The target was UPF0235 protein glr3835 from Gloeobacterales, with the sequence: MRSPLPPMPDPEAFPPGAVSVDAGGITLTVWAQPRASCSEVVGWQQNAFKVRLAAPPVEGKANAECVALIAAFFGVPRRQVSLVQGQQGRHKKIRIEAPADLLLVALQKLS

The starting binder was an antibody Fv: VH: QVQLQESGPGLVKPSETLSLTCTVSGGLSRLRVYSWIRQPPGKGLEWIGYITYWGITYYNPSLRSRVTISVDTSKNQFSLKLSSVTAADTAVYYCARLGSDDDGDLSAFGIWGQGTMVTVSS VL: DIQMTQSPSSLSASVGDRVTITCQASQDIGYALNWYQQKPGKAPKLLIYDADNLETGVPSRFSGSGSGTDFTFTISSLQPEDIATYYCQQDERFPYTFGLGTKVDIK

Co-folded model of the target and the binder:
């Protein structure tokens, strides 16, 4: 990459509490809806990053699909994406370890 | 069964833009990532970049200033544009899908197109 | 960029021989190393992913091992159809990079 990266998006451009930034990446508040017809990213809803999951809410399956979908959205390996909170609920905290500026630019494409 | 097929002109003039399309039979997947890779004649492989279903792109820094990868989910296609080409851009161009058959993770190039030769010549 | 050094650049062996190819990364890449086979005029084919996982449909004579910076690819009993160039590739860090390849021929 010869050109500098675009300026990092303003963190206040995202819903309150939805995105937390630090040196190693971001933590994203995700609202997961299981038992959908297909897996998809919905976008911002109720201060969360909403996704639909095809998997049933059987222990582990919906969480694994959520991690896989978030990883595929950002274009990062699954090993860089982890569920850090909300394993038993539909509201989850998902950690993505990658350069924060790249992750925030990706989120901005949804607006 | 998913298959990838490259299409586009095989001859491009110097300073012009190389433009290729990859058609994904079986459809683009929201859980997969799609890449362009090239191989100059008789040489090794060079990763160009990849794109997600939602259009998030990552490029090889060596090419970033000249490359654009795009996706058209309605046509199940993704594309490559490489501007300002020279003879050094002569290569076989491959499209590929990331992930092994088993895992579907974003590592490894599990499915490749057959490749298309692009020659840059006056 | 992470540079991938393959050894040897070429080799010849007899049918039935054990063939070993090495790949060294310039930085620690954990297990994020893949192996591909490319026959003349064809696209590369994934054989091994994440250092030691055999891709579906790949014969069991192919294997991989290693971690960190030093990786090995082995064909336990070389077959005539294994004439090809073999490439290692890392996907731990952008840009993804390939080794220069190892040509394998039959004597």
């Amino acid at each position: 990459m010869r050109s500098p990266l675009p300026p990092m998006p303003d963190p206040e451009a995202f819903p309150p509490g939805a995105v937390s930034v630090d040196a190693g990446g971001i933590t994203l508040t995700v609202w997961a809806q299981p038992r959908a017809s297909c897996s998809e990213v919905v976008g911002w809803q109720q201060n969360a990053f909403k996704v639909r999951l095809a998997a049933p809410p059987v222990e582990g399956k919906a969480n694994a699909e959520c991690v896989a979908l978030i990883a595929a959205f950002f274009g990062v390996p699954r090993r860089q994406v982890s569920l850090v909170q909300g394993q038993q609920g539909r509201h989850k905290k998902i950690r993505i370890e990658a350069p924060a500026d790249l992750l925030l630019v990706a989120l901005q494409k949804l607006s | 069964q998913v298959q990838l097929q490259e299409s586009g002109p095989g001859l491009v003039k110097p300073s012009e833009t190389l433009s290729l399309t990859c058609t994904v039979s079986g459809g683009l997947s929201r859980l997969r990532v799609y890449s362009w890779i090239r191989q100059p004649p008789g040489k090794g492989l060079e990763w160009i970049g990849y794109i997600t279903y939602w259009g998030i792109t990552y490029y090889n820094p060596s090419l970033r200033s000249r490359v654009t990868i795009s996706v058209d989910t309605s046509k199940n296609q993704f594309s490559l544009k490489l501007s300002s080409v020279t003879a050094a851009d002569t290569a076989v161009y491959y499209c590929a899908r990331l992930g092994s058959d088993d895992d579907g993770d974003l590592s490894a190039f599990g499915i490749w197109g057959q490749g298309t030769m692009v020659t840059v010549s006056s | 960029d992470i540079q991938m050094t393959q050894s040897p650049s070429s080799l010849s062996a007899s049918v039935g021989d054990r063939v070993t190819i090495t790949c060294q990364a310039s930085q620690d890449i954990g297990y994020a190393l893949n192996w591909y086979q490319q026959k003349p005029g064809k696209a590369p084919k994934l054989l091994i992913y994440d250092a030691d996982n055999l891709e579906t449909g790949v014969p069991s004579r192919f294997s991989g091992s290693g971690s960190g910076t030093d990786f090995t690819f082995t064909i336990s009993s070389l077959q005539p159809e294994d004439i090809a160039t073999y490439y290692c590739q890392q996907d731990e860090r952008f840009p993804y990079t390939f080794g220069l390849g190892t040509k394998v021929d039959i004597k």

Numbering is sequential along each chain. Binder residues are marked VH or VL, and unmarked residues belong to the target. All structures and effects reported here came from computational prediction, and none was measured.

The site comprised a largely nonpolar helical face (Leu69, Phe73, Phe74), the following loop (Gly75 to Pro77) and a basic pair (Arg78, Arg79), flanked by Glu40, Val41, Ala106 and Lys109. Initially, CDR-H1 and CDR-H2 covered the helical face, CDR-H3 met the loop and Arg78, and CDR-L3 met Arg79. Each round was built on and compared with the reference, the best design up to that point.

Round 1 introduced VH Y34W and VH G104E, after which the predicted affinity for the target was higher. In CDR-H3, VH Gly104 had only grazed Arg78, whereas VH Glu104 formed a salt bridge with it, replacing the one from VH Asp103. VH Trp54 also gained packing on Ala72, while VH position 34, in CDR-H1, made no steady contact before or after. A better-placed negative charge was a plausible cause, although the mutations were not tested separately. Both entered the reference.

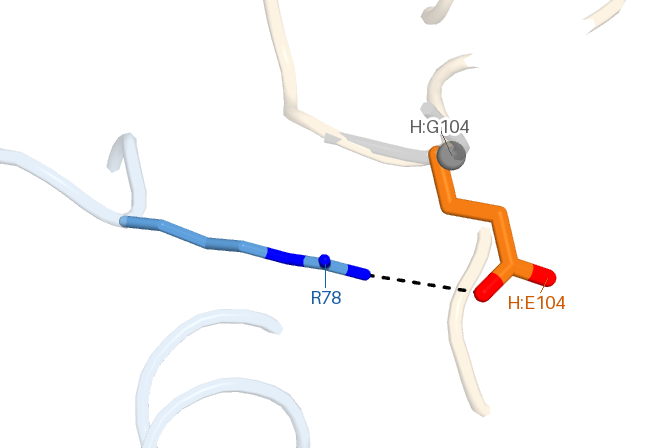
VH G104E beside Arg78, with the old side chain in gray, the new one in orange and target residues in blue. The close-ups each come from a single predicted structure, whose polar contacts are dashed; only those that persist from model to model count as bonds in the text.

Round 2 tested VH S107L in CDR-H3, and the result was much poorer predicted binding. VH Ser107 had made no steady contact, and the variant could not be placed reliably on the target, so the contacts offered no explanation. The mutation was dropped.

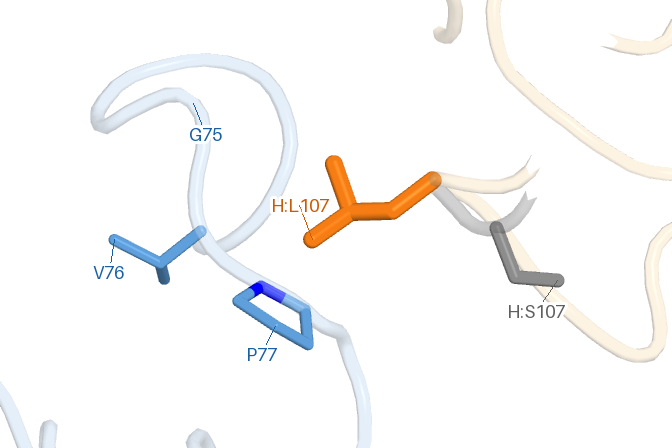
VH S107L with Gly75, Val76 and Pro77.

Upon VH T57D and VH Y58G in round 3, the complex was predicted to form less readily. VH Asp57 turned a marginal contact with Lys109 into a salt bridge. VH Gly58, however, lost the tyrosine's hydrogen bond to the Phe74 backbone and its packing on Phe74 and Gly75. Removing the ring from CDR-H2 probably cost more than the charge pair returned, and the reference stood.

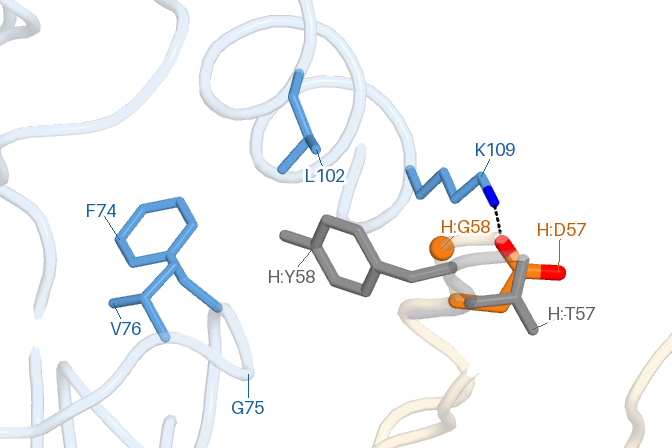
VH Y58G and VH T57D with Phe74, Gly75, Val76, Leu102 and Lys109.

Where VH Y50F and VH L106F were made, in round 4, the modelled affinity slipped. VH Phe50 in CDR-H2 still packed on Gly75 but lacked the hydroxyl that had bonded to its backbone. VH Phe106 in CDR-H3 exchanged Gly75 for Ala71 and Ala72, and the adjacent VH Asp105 lost its contacts with Arg78. Either the missing hydrogen bond or the bulkier ring could have been responsible. Neither mutation was kept.

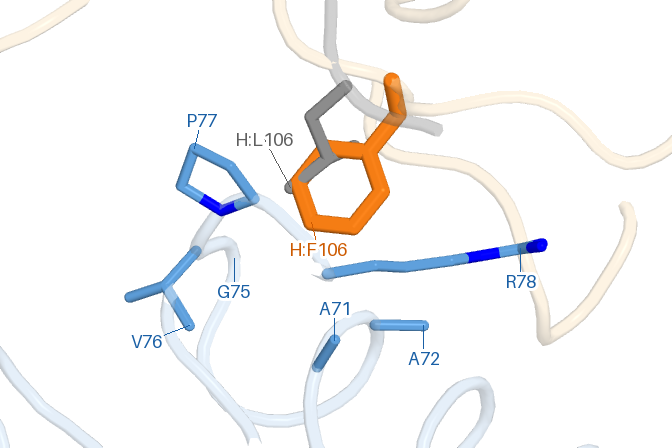
VH L106F with Ala71, Ala72 and Gly75 through Arg78.

Round 5 examined VH I56V in CDR-H2, which raised the computed affinity relative to the reference. The isoleucine had packed on Ala106 and Lys109. Valine kept only the Ala106 contact, and the backbone of VH Gly55 gained a hydrogen bond to Lys109, although VH Arg30 lost one to Ser39. Removing one methyl group may have let the loop settle against the target helix while retaining a nonpolar contact. This design became the reference.

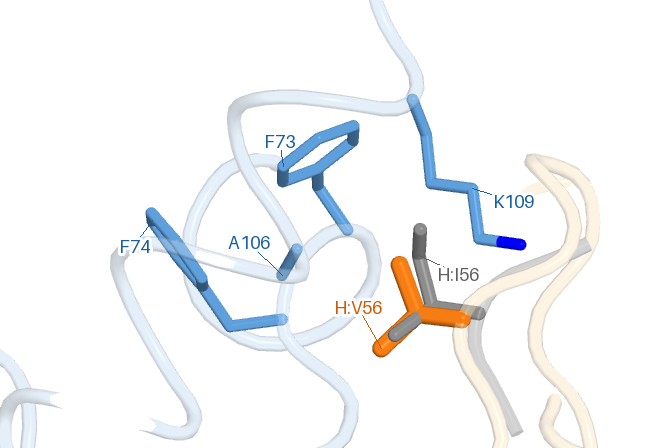
VH I56V with Phe73, Phe74, Ala106 and Lys109.

In round 6, VH V56G with VH D105N greatly weakened the predicted association, and no dependable pose emerged. Glycine removed the side chain that had rested on Ala106. Asparagine neutralized VH Asp105, which had packed on Pro77 and Arg78 and bonded to the Arg78 backbone. The two effects could not be separated, and the pair was discarded.

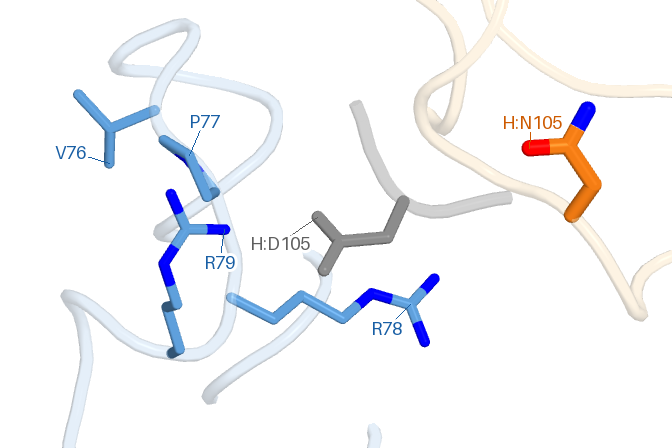
VH D105N, laid onto the reference pose, with Val76 through Arg79.

After VH T52I and VL E92Q in round 7, the expected affinity was far lower, and the binding mode was again uncertain. Isoleucine lacked the hydroxyl with which VH Thr52, in CDR-H2, could bond to the Phe73 backbone. Glutamine lacked the charge that had paired VL Glu92, in CDR-L3, with Arg79. Either loss may have mattered, and the reference was unchanged.

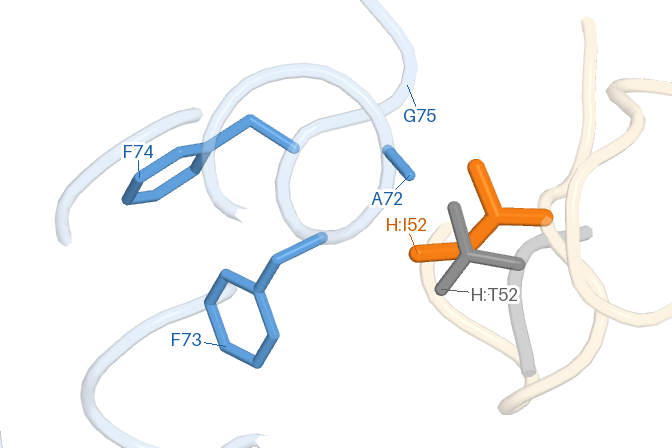
VH T52I with Ala72 through Gly75.

Round 8 paired VH T52I with VH Y58F and gave much poorer modelled binding, with no reliable placement. Each mutation removed a hydroxyl from a residue that had bonded to the target backbone, at Phe73 and Phe74 respectively. Carbonyls exposed at a helix end need hydrogen bond donors, which nonpolar side chains cannot supply. This was a plausible reason for the decline, and both mutations were dropped.

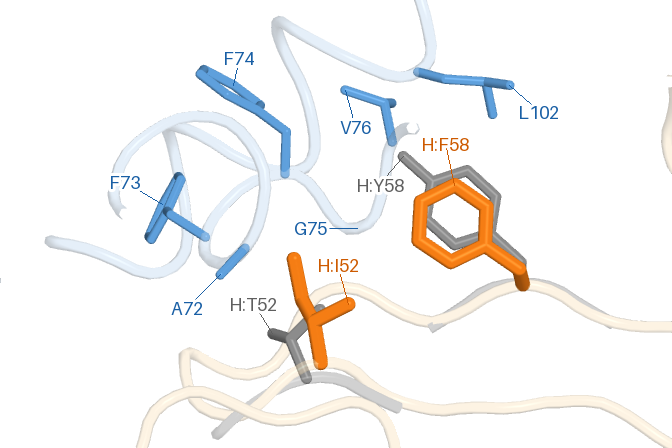
VH Y58F and VH T52I, laid onto the reference pose, with Ala72 through Val76 and Leu102.

Upon VH S107L in round 9, now on the reference carrying VH Val56, the complex was predicted to form far less readily. Unlike serine, the leucine packed on Pro77, but the adjacent VH Leu106 lost both Gly75 and Pro77. The added bulk appeared to displace its neighbor, which might also account for round 2. It was not retained.

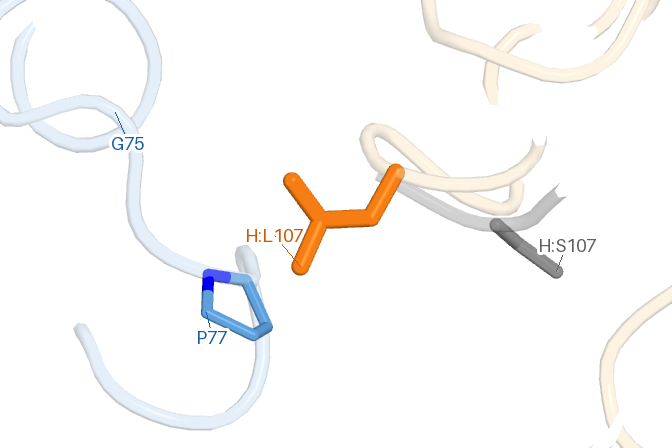
VH S107L with Gly75 and Pro77.

With VH D105Q in round 10, the computed affinity slipped. The longer, neutral residue held a backbone-to-backbone hydrogen bond with Arg78 but lost the aspartate's packing on Pro77 and Arg78. VH Leu106 shifted from Gly75 toward Ala71 and Ala72, and VH Trp54 and VH Tyr58 each lost a contact. A short acidic residue seemed better suited to this basic patch, so aspartate stayed.

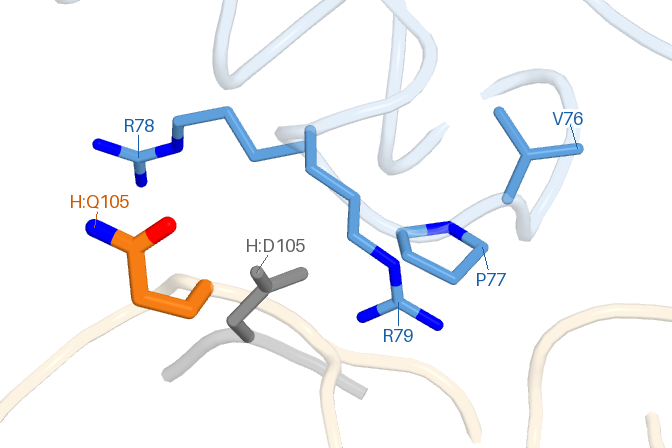
VH D105Q with Val76 through Arg79.

Round 11 considered VL E92P, which sharply lowered the predicted affinity. The salt bridge to Arg79 disappeared, and proline made no steady contact. VH Tyr58 and VH Leu106 also lost packing on the target loop. Together with round 7, this suggested that the charge helped anchor the Fv, although proline may also have distorted CDR-L3. The glutamate was kept.

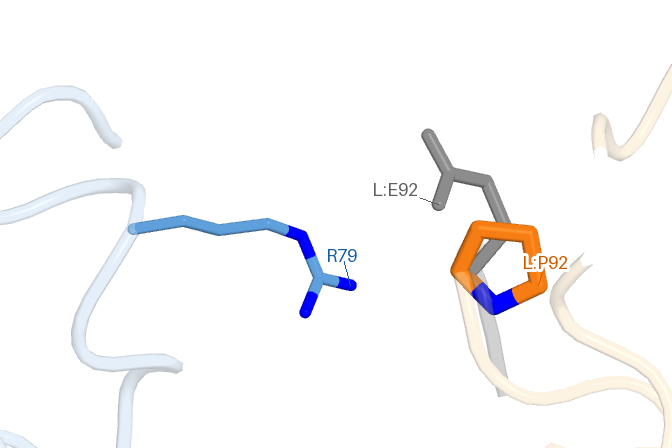
VL E92P with Arg79.

Relative to the reference, VH R32V with VH D105N in round 12 greatly weakened the modelled association. In CDR-H1, VH Arg32 had made no steady contact, and valine only brushed Ala72. VH Asn105 lost the contacts with Pro77 and Arg78, and new salt bridges from VL Asp50 and VL Asp91 to Arg79 did not compensate. The result fitted a preference for aspartate at VH position 105 without isolating it. Neither mutation was adopted.

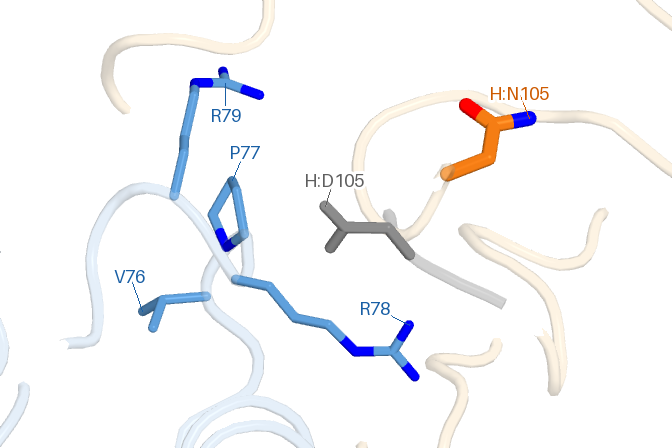
VH D105N with Val76 through Arg79.

After VH L31M and VH T52M in round 13, the predicted affinity was much lower. VH Met31 in CDR-H1 added Ala68 to the leucine's contact with Leu69. VH Met52 packed on Phe74 and Gly75 but gave up the hydrogen bond to Phe73, and VH Trp54, VH Tyr58 and VH Leu106 each lost some packing. As with isoleucine, a larger nonpolar residue at VH position 52 was a likely cause. The reference stood.

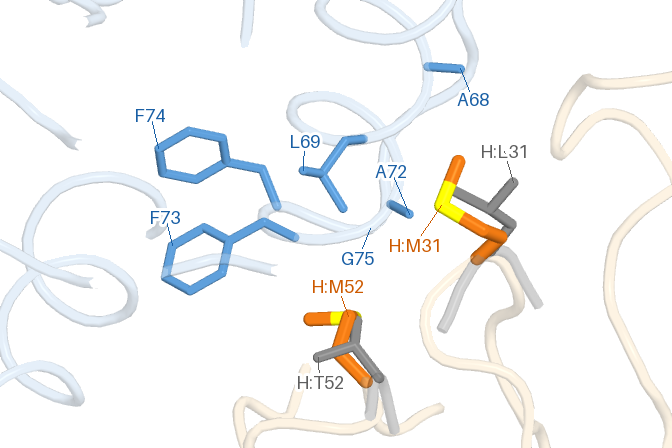
VH T52M and VH L31M with Ala68, Leu69 and Ala72 through Gly75.

Round 14 combined VH L31F with VH L106N, and the outcome was much poorer computed binding. VH Phe31 reached Ser39 and Ala68 as well as Leu69. VH Asn106 lost all of the leucine's packing on Gly75, Val76 and Pro77. A polar amide was probably a poor match for this nonpolar loop, and the pair was discarded.

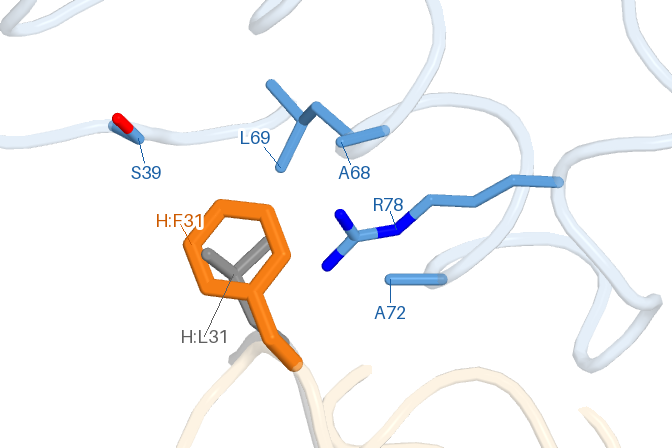
VH L31F with Ser39, Ala68, Leu69, Ala72 and Arg78.

Upon VH V56F in round 15, the complex was expected to form far less readily. Phenylalanine packed on Ala106 as valine had, but VH Thr52 lost its hydrogen bond to Phe73. The ring may have pushed CDR-H2 out of position, consistent with the earlier preference for valine over isoleucine. Valine was retained.

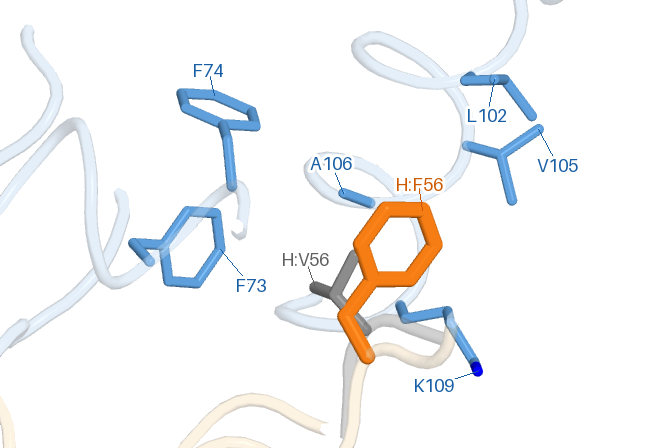
VH V56F with Phe73, Phe74, Leu102, Val105, Ala106 and Lys109.

Where VH L31F and VH Y50Q were made, in round 16, the predicted affinity climbed. VH Phe31 extended the contact with Leu69 to Ser39, Glu65 and Ala68. VH Gln50 lost the tyrosine's packing but, unlike phenylalanine in round 4, kept the hydrogen bond to the Gly75 backbone. VH Val33 gained packing on Gly75 and VH Leu106 moved from it toward Ala71, while VH Asp105 lost its contacts with Arg78. Broader helix coverage with the hydrogen bond preserved may explain the gain, and it suggested that VH L106N had caused the decline in round 14. Both mutations entered the reference.

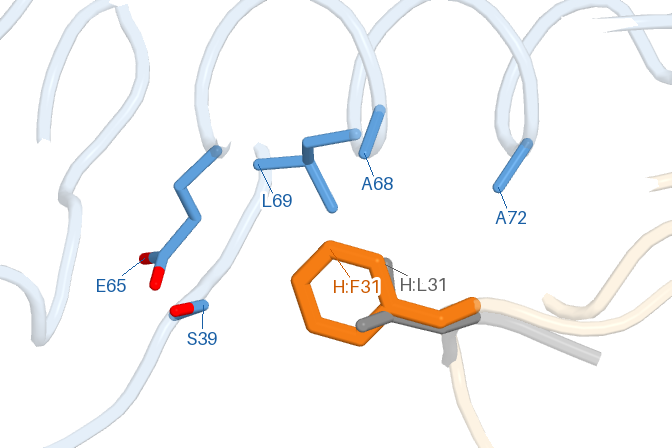
VH L31F with Ser39, Glu65, Ala68, Leu69 and Ala72.

Round 17 examined VH Y58T with VL F94Q, which lowered the modelled affinity substantially. VH Tyr58 had bonded to the Phe74 backbone and packed on Phe74, Gly75 and Leu102, whereas threonine scarcely reached Leu102. In CDR-L3, VL Gln94 lost the phenylalanine's packing on Val76 and only grazed Gly75. The smaller polar residues probably left this nonpolar surface poorly covered, and neither was kept.

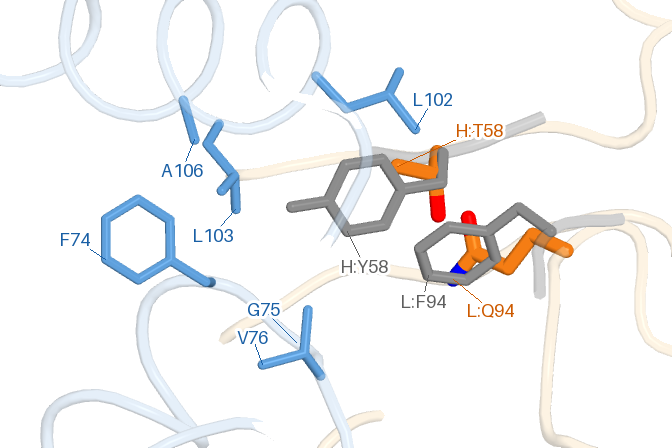
VH Y58T and VL F94Q with Phe74, Gly75, Val76, Leu102, Leu103 and Ala106.

In round 18, VH T52M with VH G55Q greatly weakened the predicted association. VH Met52 packed on Gly75 but lost both the hydrogen bond to Phe73 and the packing on it. VH Gln55 lost the glycine's backbone bond to Lys109 and made only marginal contact with Leu110. Both larger residues may have disturbed the CDR-H2 turn, and the reference was unchanged.

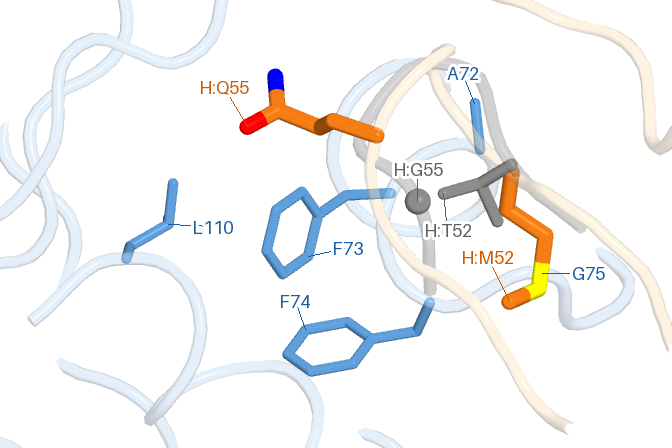
VH T52M and VH G55Q with Ala72 through Gly75 and Leu110.

The best design came from round 16 and carried VH L31F, Y34W, Y50Q, I56V and G104E. Its interface was modelled with confidence, and it was predicted to bind far better than the starting Fv. Its sequence was: VH: QVQLQESGPGLVKPSETLSLTCTVSGGLSRFRVWSWIRQPPGKGLEWIGQITYWGVTYYNPSLRSRVTISVDTSKNQFSLKLSSVTAADTAVYYCARLGSDDDEDLSAFGIWGQGTMVTVSS VL: DIQMTQSPSSLSASVGDRVTITCQASQDIGYALNWYQQKPGKAPKLLIYDADNLETGVPSRFSGSGSGTDFTFTISSLQPEDIATYYCQQDERFPYTFGLGTKVDIK

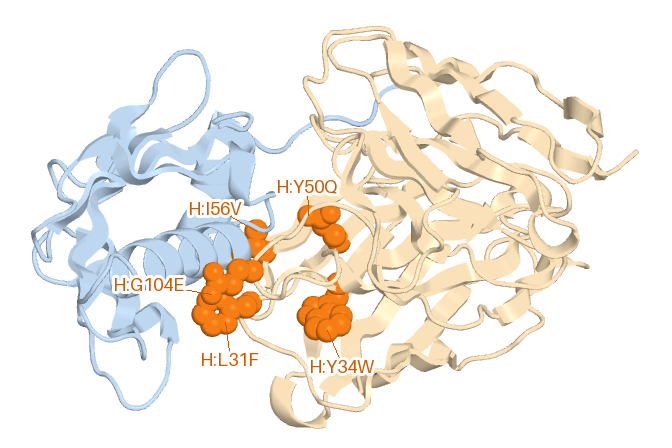
The final complex, with the target in pale blue, the binder in pale orange and side chains that differ from the start as orange spheres.

For this target, the predictions favored hydrogen bond donors facing the backbone of Phe73, Phe74 and Gly75, supplied by VH Thr52, VH Tyr58 and VH Gln50. Around these they favored nonpolar packing: aromatic VH Phe31 and VH Trp54 on the helix near Leu69, VH Leu106 and VL Phe94 on Val76, and a compact VH Val56 against Ala106, beside VH Gly55. The basic pair was best met by acidic residues, with VH Glu104 at Arg78, VH Asp105 nearby, and VL Glu92, VL Asp91 and VL Asp50 at Arg79.

Single mutations argued against bulk at VH positions 56 and 107, glutamine at VH position 105 and proline at VL position 92. Paired mutations argued, less conclusively, against removing the backbone-facing donors, stripping the rings from VH position 58 and VL position 94, or making VH position 106 polar. New contacts generally did not improve predicted binding when they came at the expense of these features.